# Substitutions in a nanobody against a CoA-binding domain-containing protein

The target is a eukaryotic CoA-binding domain-containing protein.

Target sequence: MLLARPLPLLVALTSSLHGSRIAMCATAGEDMLRQPTWAVIGDVLHPRKPARAVAERLEALGKTVVRVNPRVKPGTDPHGVIFRSLRDAAAKSDIDVVDLIINPRDGLVQMEHAAALGIKSAFVQPGAGSDEILALCEREGIAVHEGCVLRET

Starting nanobody, numbered sequentially rather than by an antibody scheme: DVQLVESGGGLVQPGGSLRLSCAASGFTFSEYVMGWFRQAPGKEREFIGAISPIFGTTYYEVSEKGRFTISRDNSKNTLYLQMNSLRPEDTAVYYCAAGENFDRDPETWYWGQGTLVTVSS

Backbone model:
């Protein structure tokens, strides 16, 4: 469990550690980045927010991206492309990975829904995590990667 | 139709305790964040706290921490507010609310009708 990440600093910076290709098991983040369908949860239309850049990067990589913003205001989604909840997004698409890029209190609610929906992977962006989210994921068997899509792709 | 019906309000002495209930119907209770607000005479509606839908994680305004406890029973579609060590300043109409998240914007919540709590000698 804790040993599924065998070296604390090995993975994200491992290429510098050995000077050779990594011959070890893929990390949770690497497994997630192979998955085809992502729910990006955050302020995904705002031009100055990283959530939009994350959603666009994943689309550029060929992923199917559903956009979720529980705080979307009337008039800010004129084309109706934003789901207000992960529940609604999951009714339309089978979601492999939840990408959290939203404040941790709102993110906790979305991860409660992810657990109830049987989603097994959470990619937690900088600032989106909390002890409560990590504890929920451990309890419910959701694999967690704390990282940044824009830096790791 | 969504209905939220508060009960348990009334007159209580300073230092006393009171438990408010909110019976919910017309929606899937276990899918929503539930919250308590209050409005004292002449003041704006004030957030007290809220509780997450499934695992019951609570968030309280800092000023209310320690005296008030929010709980929910999803099998009974009921939200609770336990209020202890009551003071005259706690006199207000108390509202049950249902929302998608912990957003404090009143426009994002479905509201109950309120129940009056009066704390006085």
């Amino acid at each position: 469990m804790l040993l599924a990440r065998p070296l604390p600093l090995l993975v994200a910076l491992t290429s510098s550690l050995h000077g050779s290709r990594i011959a070890m098991c893929a990390t949770a983040g690497e497994d997630m980045l192979r998955q085809p369908t992502w729910a990006v949860i955050g302020d995904v239309l705002h031009p100055r927010k990283p959530a939009r850049a994350v959603a666009e990067r994943l689309e550029a990589l060929g992923k199917t991206v559903v956009r979720v913003n529980p705080r979307v205001k009337p008039g800010t989604d004129p084309h109706g492309v934003i789901f207000r909840s992960l529940r609604d997004a999951a009714a339309k698409s089978d979601i492999d990975v939840v990408d959290l890029i939203i404040n941790p209190r709102d993110g906790l609610v979305q991860m409660e829904h992810a657990a109830a929906l049987g989603i097994k992977s959470a990619f937690v962006q900088p600032g989106a995590g909390s002890d409560e989210i990590l504890a929920l994921c451990e309890r419910e068997g959701i694999a967690v990667h704390e990282g940044c899509v824009l830096r790791e792709t | 139709d969504v209905q939220l019906v508060e009960s348990g309000g009334g007159l209580v002495q300073p230092g006393g305790s009171l438990r408010l209930s909110c019976a919910a119907s017309g929606f899937t209770f276990s899918e929503y964040v539930m919250g308590w607000f209050r409005q004292a005479p002449g003041k704006e509606r004030e957030f007290i706290g809220a509780i997450s839908p499934i695992f019951g994680t609570t968030y309280y305004e800092v000023s209310e921490k320690g005296r008030f406890t929010i709980s929910r029973d999803n099998s009974k579609n009921t939200l609770y507010l336990q209020m202890n060590s009551l003071r005259p300043e706690d006199t207000a109409v108390y509202y049950c609310a249902a929302g998608e998240n912990f957003d404090r914007d009143p426009e994002t919540w479905y509201w109950g009708q309120g129940t009056l709590v009066t704390v006085s000698s």

All structures and changes in binding described here are computed predictions, not measurements.

## Round 1: S52G/T57Y

S52G/T57Y, in CDR2, is predicted to bind worse than the starting design, which remains the baseline. Glycine lacks the hydroxyl with which Ser52 hydrogen-bonds to target Glu112, while Tyr57 rests against target Leu108 as threonine did. The missing bond is a plausible cause, but the two substitutions cannot be separated.

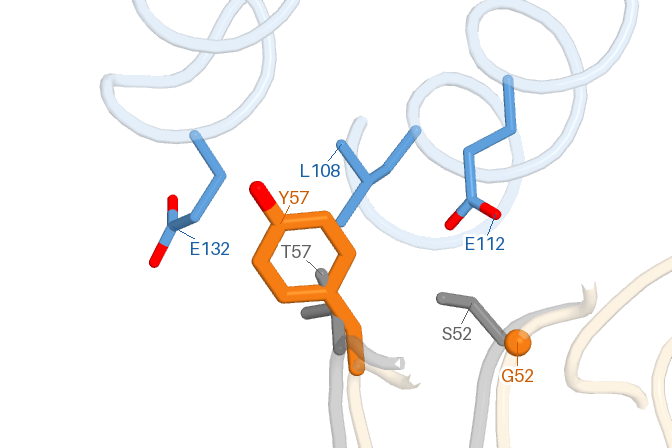
S52G/T57Y near target Leu108 and Glu112, with old side chains in gray, new ones in orange and target residues in blue. Dashes in these pictures mark polar contacts in a single prediction; some don't hold up in repeat predictions, and the text doesn't count them.

## Round 2: D103L

D103L, in CDR3, is expected to hurt binding. Leucine still touches target Arg71 but cannot form the aspartate's salt bridge, and binder Glu31 and Glu100 lose polar contacts with target Arg87. A hydrophobic side chain probably suits this charged neighborhood poorly.

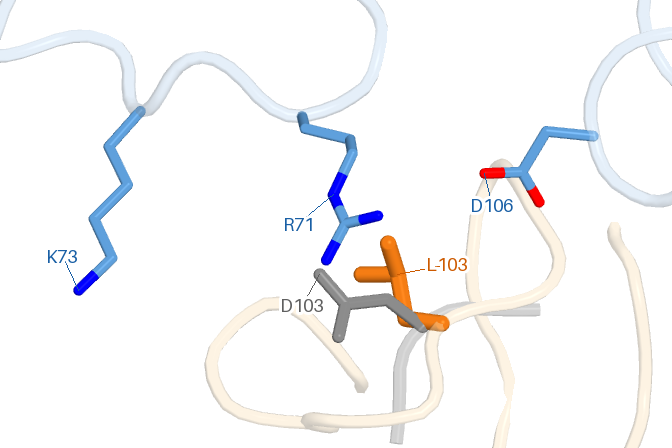
D103L with target Arg71, Lys73 and Asp106.

## Round 3: N101S

N101S scores far above the baseline and is carried forward. In CDR3, Asn101 hydrogen-bonds to the backbone of target Pro70 and contacts target Asp106. Serine gives up that bond but sits against both residues. Meanwhile, binder Glu100 gains contact with target Pro70 and Arg84, and binder Thr108 gains a backbone hydrogen bond to that arginine. The smaller side chain may let the whole loop settle closer.

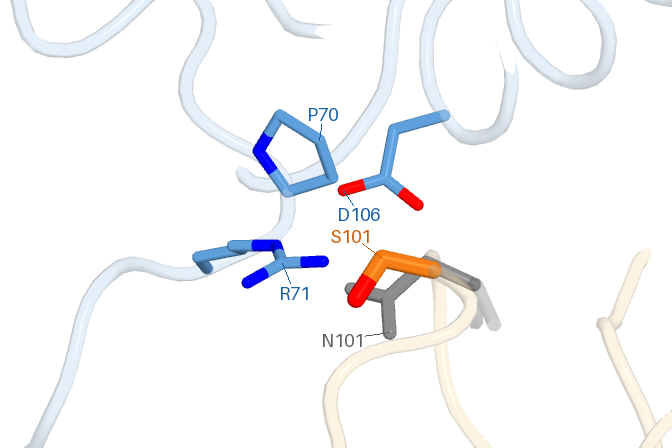
N101S with target Pro70, Arg71 and Asp106.

## Round 4: E107W

E107W is predicted to destabilize the complex relative to the N101S baseline. Glu107 in CDR3 only grazes the target, whereas tryptophan lies along target loop residues Val72, Lys73 and Pro74. Binder Ser101 loses contact with target Asp106, suggesting that the added packing disturbs the fit nearby.

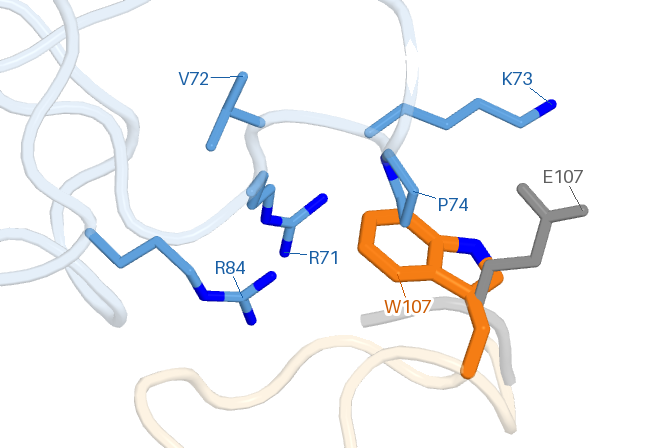
E107W beside target Val72, Lys73 and Pro74.

## Round 5: Y32D

Y32D, in CDR1, is predicted to be highly damaging. Tyrosine makes only light contact with target Arg87, and aspartate forms a salt bridge with it, so the contacts do not explain the result. Stripping water from a carboxylate may cost more here than the ion pair returns.

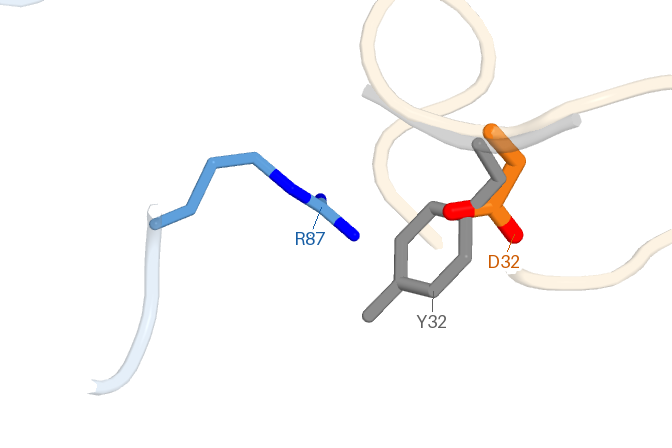
Y32D beside target Arg87.

## Round 6: S52Q/D103Y

Together, S52Q/D103Y score far below the baseline. The substitutions replace the serine bonded to target Glu112 and the aspartate paired with target Arg71. The variant cannot be placed reliably on the target, so its new contacts are unknown.

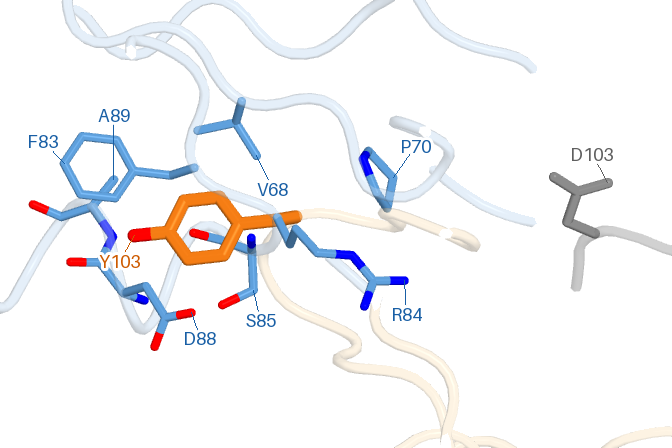
D103Y with the variant laid onto the earlier design's pose, near target Pro70, Arg84 and Asp88.

## Round 7: D103Y

On its own, D103Y is also predicted to bind much worse. Tyrosine contacts target Arg71 without a salt bridge, and binder Glu100 loses its packing against target Arg84. The ring may be too bulky for this part of CDR3. A large penalty therefore arises even without S52Q.

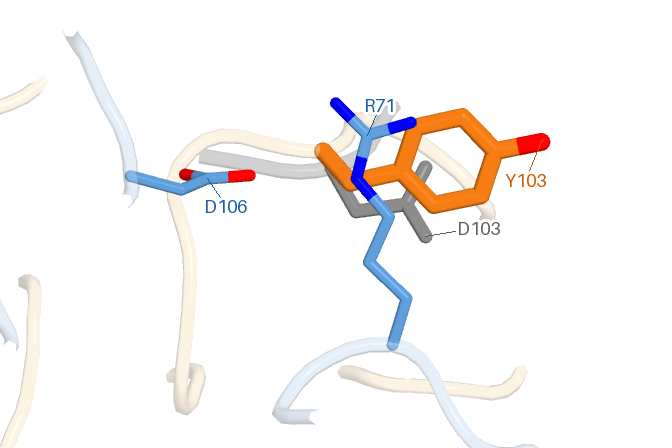
D103Y with target Arg71 and Asp106.

## Round 8: Y59Q

Y59Q is predicted to be tolerated, scoring about level with the baseline, and is not adopted. Glutamine keeps this CDR2 position against target Arg105 but loses the tyrosine's hydrogen bond. Neither that bond nor the aromatic ring appears essential.

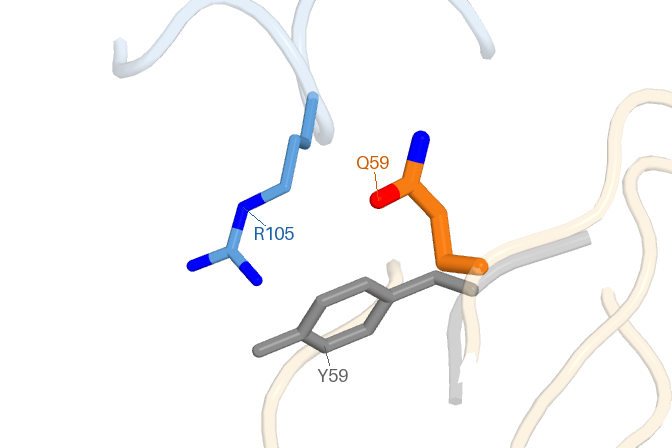
Y59Q beside target Arg105.

## Round 9: F102W

F102W scores below the baseline. Tryptophan preserves the phenylalanine's contacts with target Arg105, Asp106 and Val109, and adds a hydrogen bond to the Arg105 backbone. However, binder Tyr59 loses its bond to that arginine, and binder Ser101 loses contact with target Asp106. The larger ring may gain its contacts at its neighbors' expense.

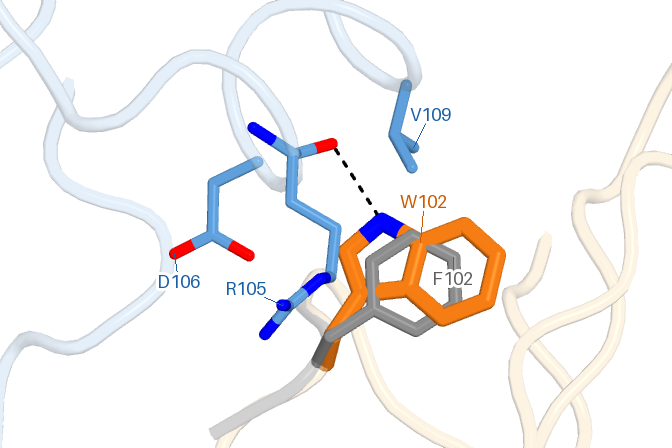
F102W with target Arg105, Asp106 and Val109.

## Round 10: P53K/D103Q

P53K/D103Q is expected to hurt binding severely. In the baseline, binder Pro53 rests on target Val109 and binder Asp103 pairs with target Arg71. No trustworthy pose emerges for the variant. Trading a compact, rigid proline for a long cation could unsettle CDR2, but either substitution may be responsible.

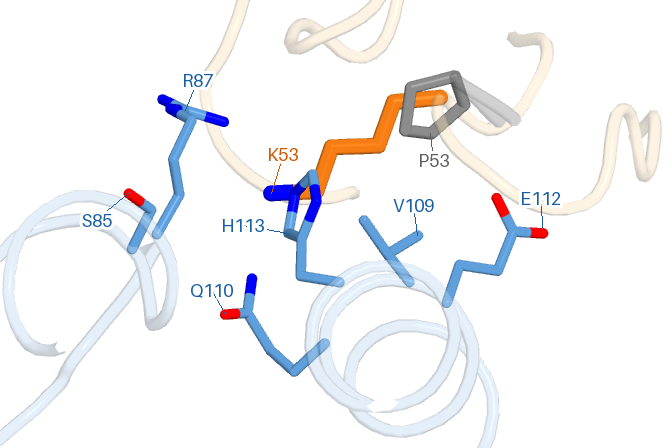
P53K with the variant laid onto the earlier design's pose, near target Val109, Glu112 and His113.

## Round 11: D103V

D103V is predicted to destabilize the complex greatly. Valine touches target Arg71 without pairing with its charge, and binder Thr108 loses its backbone hydrogen bond to target Arg84. Because valine is fairly small, bulk alone seems insufficient to explain the pattern here; nonpolar character probably matters too.

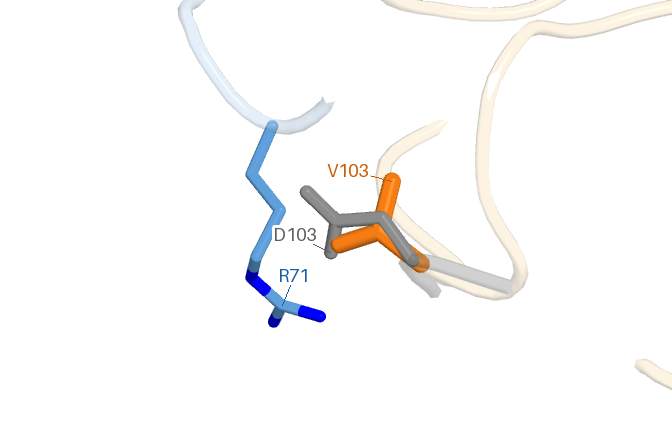
D103V beside target Arg71.

## Round 12: S52L/Y59R

With S52L/Y59R, the design scores far below the baseline. Binder Ser52 and Tyr59 originally hydrogen-bond to target Glu112 and Arg105, respectively, and the variant's placement is too uncertain to assign contacts. Leucine has no hydroxyl to offer, and the new arginine might repel target Arg105, but neither effect is isolated.

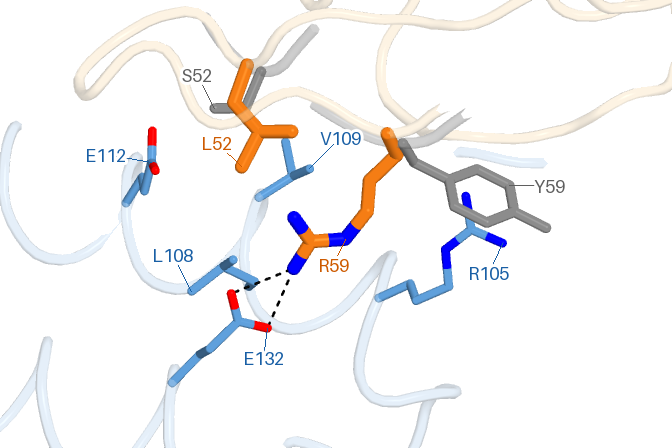
S52L/Y59R near target Arg105, Leu108, Val109 and Glu112.

## Round 13: E31Q/S101I

E31Q/S101I is predicted to be very damaging. Glutamine removes the charge that pairs Glu31 with target Arg87, and isoleucine adds bulk where Ser101 meets target Pro70 and Asp106. Crowding would agree with round 3, but this is conjecture, since two residues change and no dependable pose results.

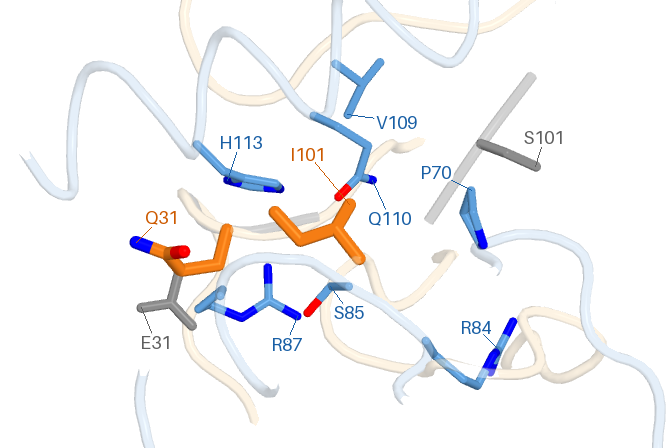
E31Q/S101I with the variant laid onto the earlier design's pose, near target Pro70, Arg84 and Arg87.

## Round 14: T57V/D103S

T57V/D103S is predicted to leave binding about unchanged, and the baseline stands. Valine, similar in shape to threonine, keeps the contact with target Leu108. Ser103 loses the salt bridge and only brushes target Arg71 and Asp106. Unless Val57 is compensating, the bridge appears dispensable when the replacement is small and polar.

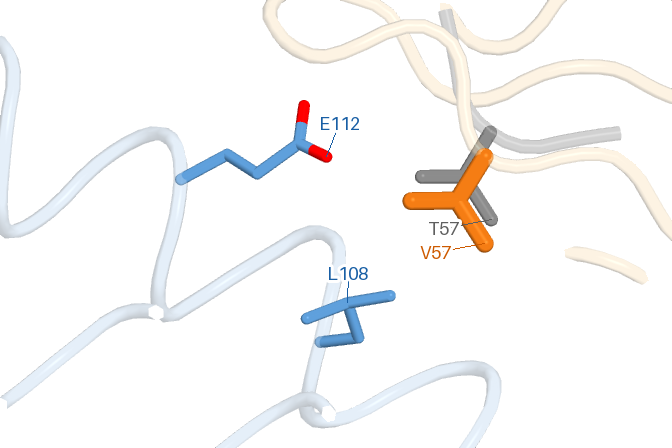
T57V with target Leu108 and Glu112.

## Round 15: Y32Q/E100V

The Y32Q/E100V variant is predicted to bind worse. Gln32 finds no consistent partner, while Val100 touches target Arg71 in place of the glutamate's contacts with target Pro70, Arg84 and Arg87. The nanobody shifts, bringing its Ile54 against target His113 and taking its Thr57 off target Leu108. Losing the salt bridge at position 100 may release an anchor, although Y32Q could contribute.

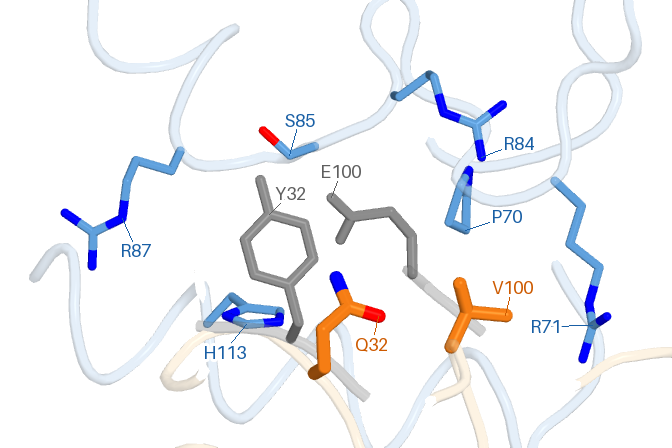
Y32Q/E100V near target Pro70, Arg71, Arg84 and Arg87.

## Round 16: E31S/E100D

E31S/E100D is predicted to be advantageous, and both substitutions join N101S in the baseline. Ser31 gives up a salt bridge to target Arg87 but retains the packing and backbone hydrogen bond. Asp100 keeps the glutamate's bridge to target Arg87, adds one to target Arg84, and no longer lies close to the like charge of target Asp88. The shorter acid plausibly places its charge better, though neither substitution is tested alone.

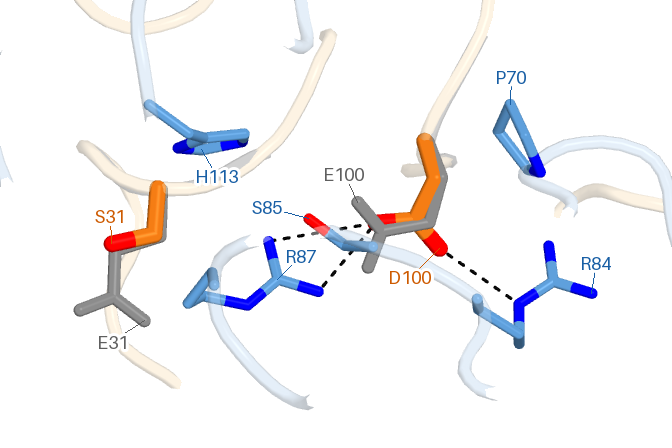
E31S/E100D near target Pro70, Arg84 and Arg87.

## Round 17: S31D/F55R

Against the updated baseline, S31D/F55R is predicted to bind far worse. Asp31 adds a backbone hydrogen bond to target His113 but forms no salt bridge with target Arg87. Arg55 still contacts target Glu112 and Leu136 and now pairs with target Glu140, yet it loses the backbone bond to Glu112 and approaches target Arg139. That loss and the likely repulsion may outweigh the gains, with the share due to Asp31 unknown.

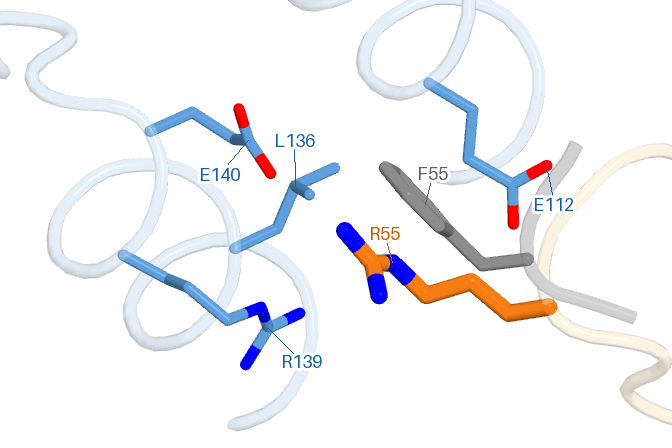
F55R with target Glu112, Leu136, Arg139 and Glu140.

## Round 18: S101K

S101K is expected to hurt binding greatly. The serine's contacts with target Pro70 and Asp106 disappear as the nanobody adopts another pose, in which lysine merely skims target Thr27. A long, positive side chain probably cannot fit the original site.

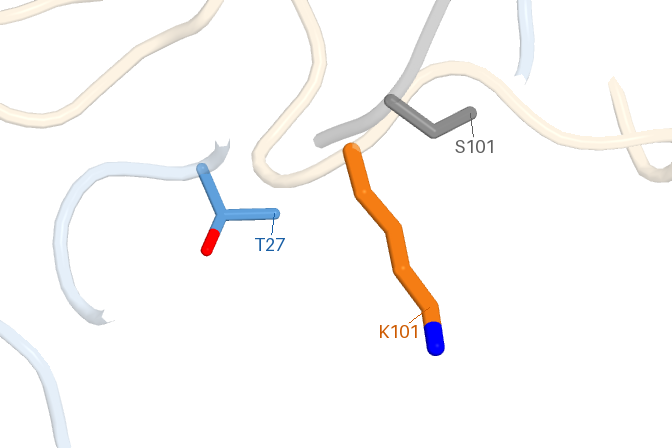
S101K near target Thr27, with the old binder laid onto the new pose.

## The highest-ranked design

The best design in the series carries E31S/E100D/S101 in place of the starting Glu31, Glu100 and Asn101, combining rounds 3 and 16. It is predicted to bind far better than the start, and its interface is modelled with confidence.

Final sequence: DVQLVESGGGLVQPGGSLRLSCAASGFTFSSYVMGWFRQAPGKEREFIGAISPIFGTTYYEVSEKGRFTISRDNSKNTLYLQMNSLRPEDTAVYYCAAGDSFDRDPETWYWGQGTLVTVSS

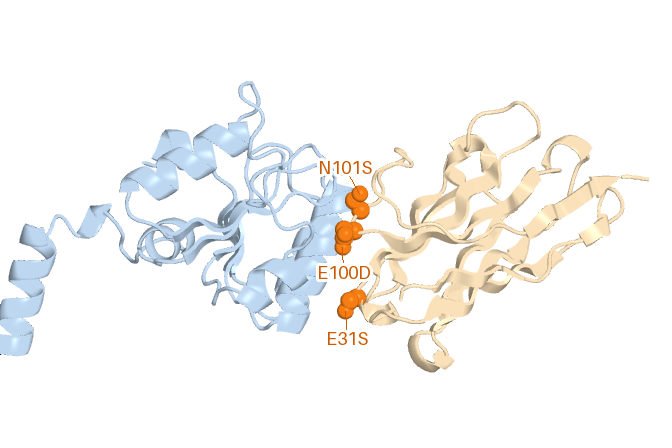
The whole final complex, with the target in pale blue, the binder in pale orange and side chains that differ from the start as orange spheres.

## What this target wants from a binder

The predictions favor an acidic CDR3 facing the target's basic residues. Binder Asp100 pairs with target Arg84 and Arg87, binder Asp103 with target Arg71, and binder Asp105 with target Lys73. The clearest preference is for a small residue at binder position 101, where serine far outranks asparagine and lysine. Position 102 prefers phenylalanine to tryptophan. Position 103 favors aspartate and may accept serine, while leucine, valine and tyrosine are disfavored.

Along the target's helices, the favored CDR2 keeps Ser52, Pro53, Ile54 and Phe55, combining hydrogen bonds to target Glu112 with nonpolar packing on target Val109 and Leu136. The evidence here comes only from paired substitutions, and Ile54 is never varied. Binder positions 57 and 59 appear more permissive, accepting valine and glutamine, respectively. In CDR1, serine suffices at position 31 alongside Asp100, and tyrosine is much preferred to aspartate at position 32.

The predictions discourage extra bulk in CDR3, including tryptophan at position 107, and charges added merely because a partner is within reach. New contacts seem most useful when they preserve the fit of the surrounding loops.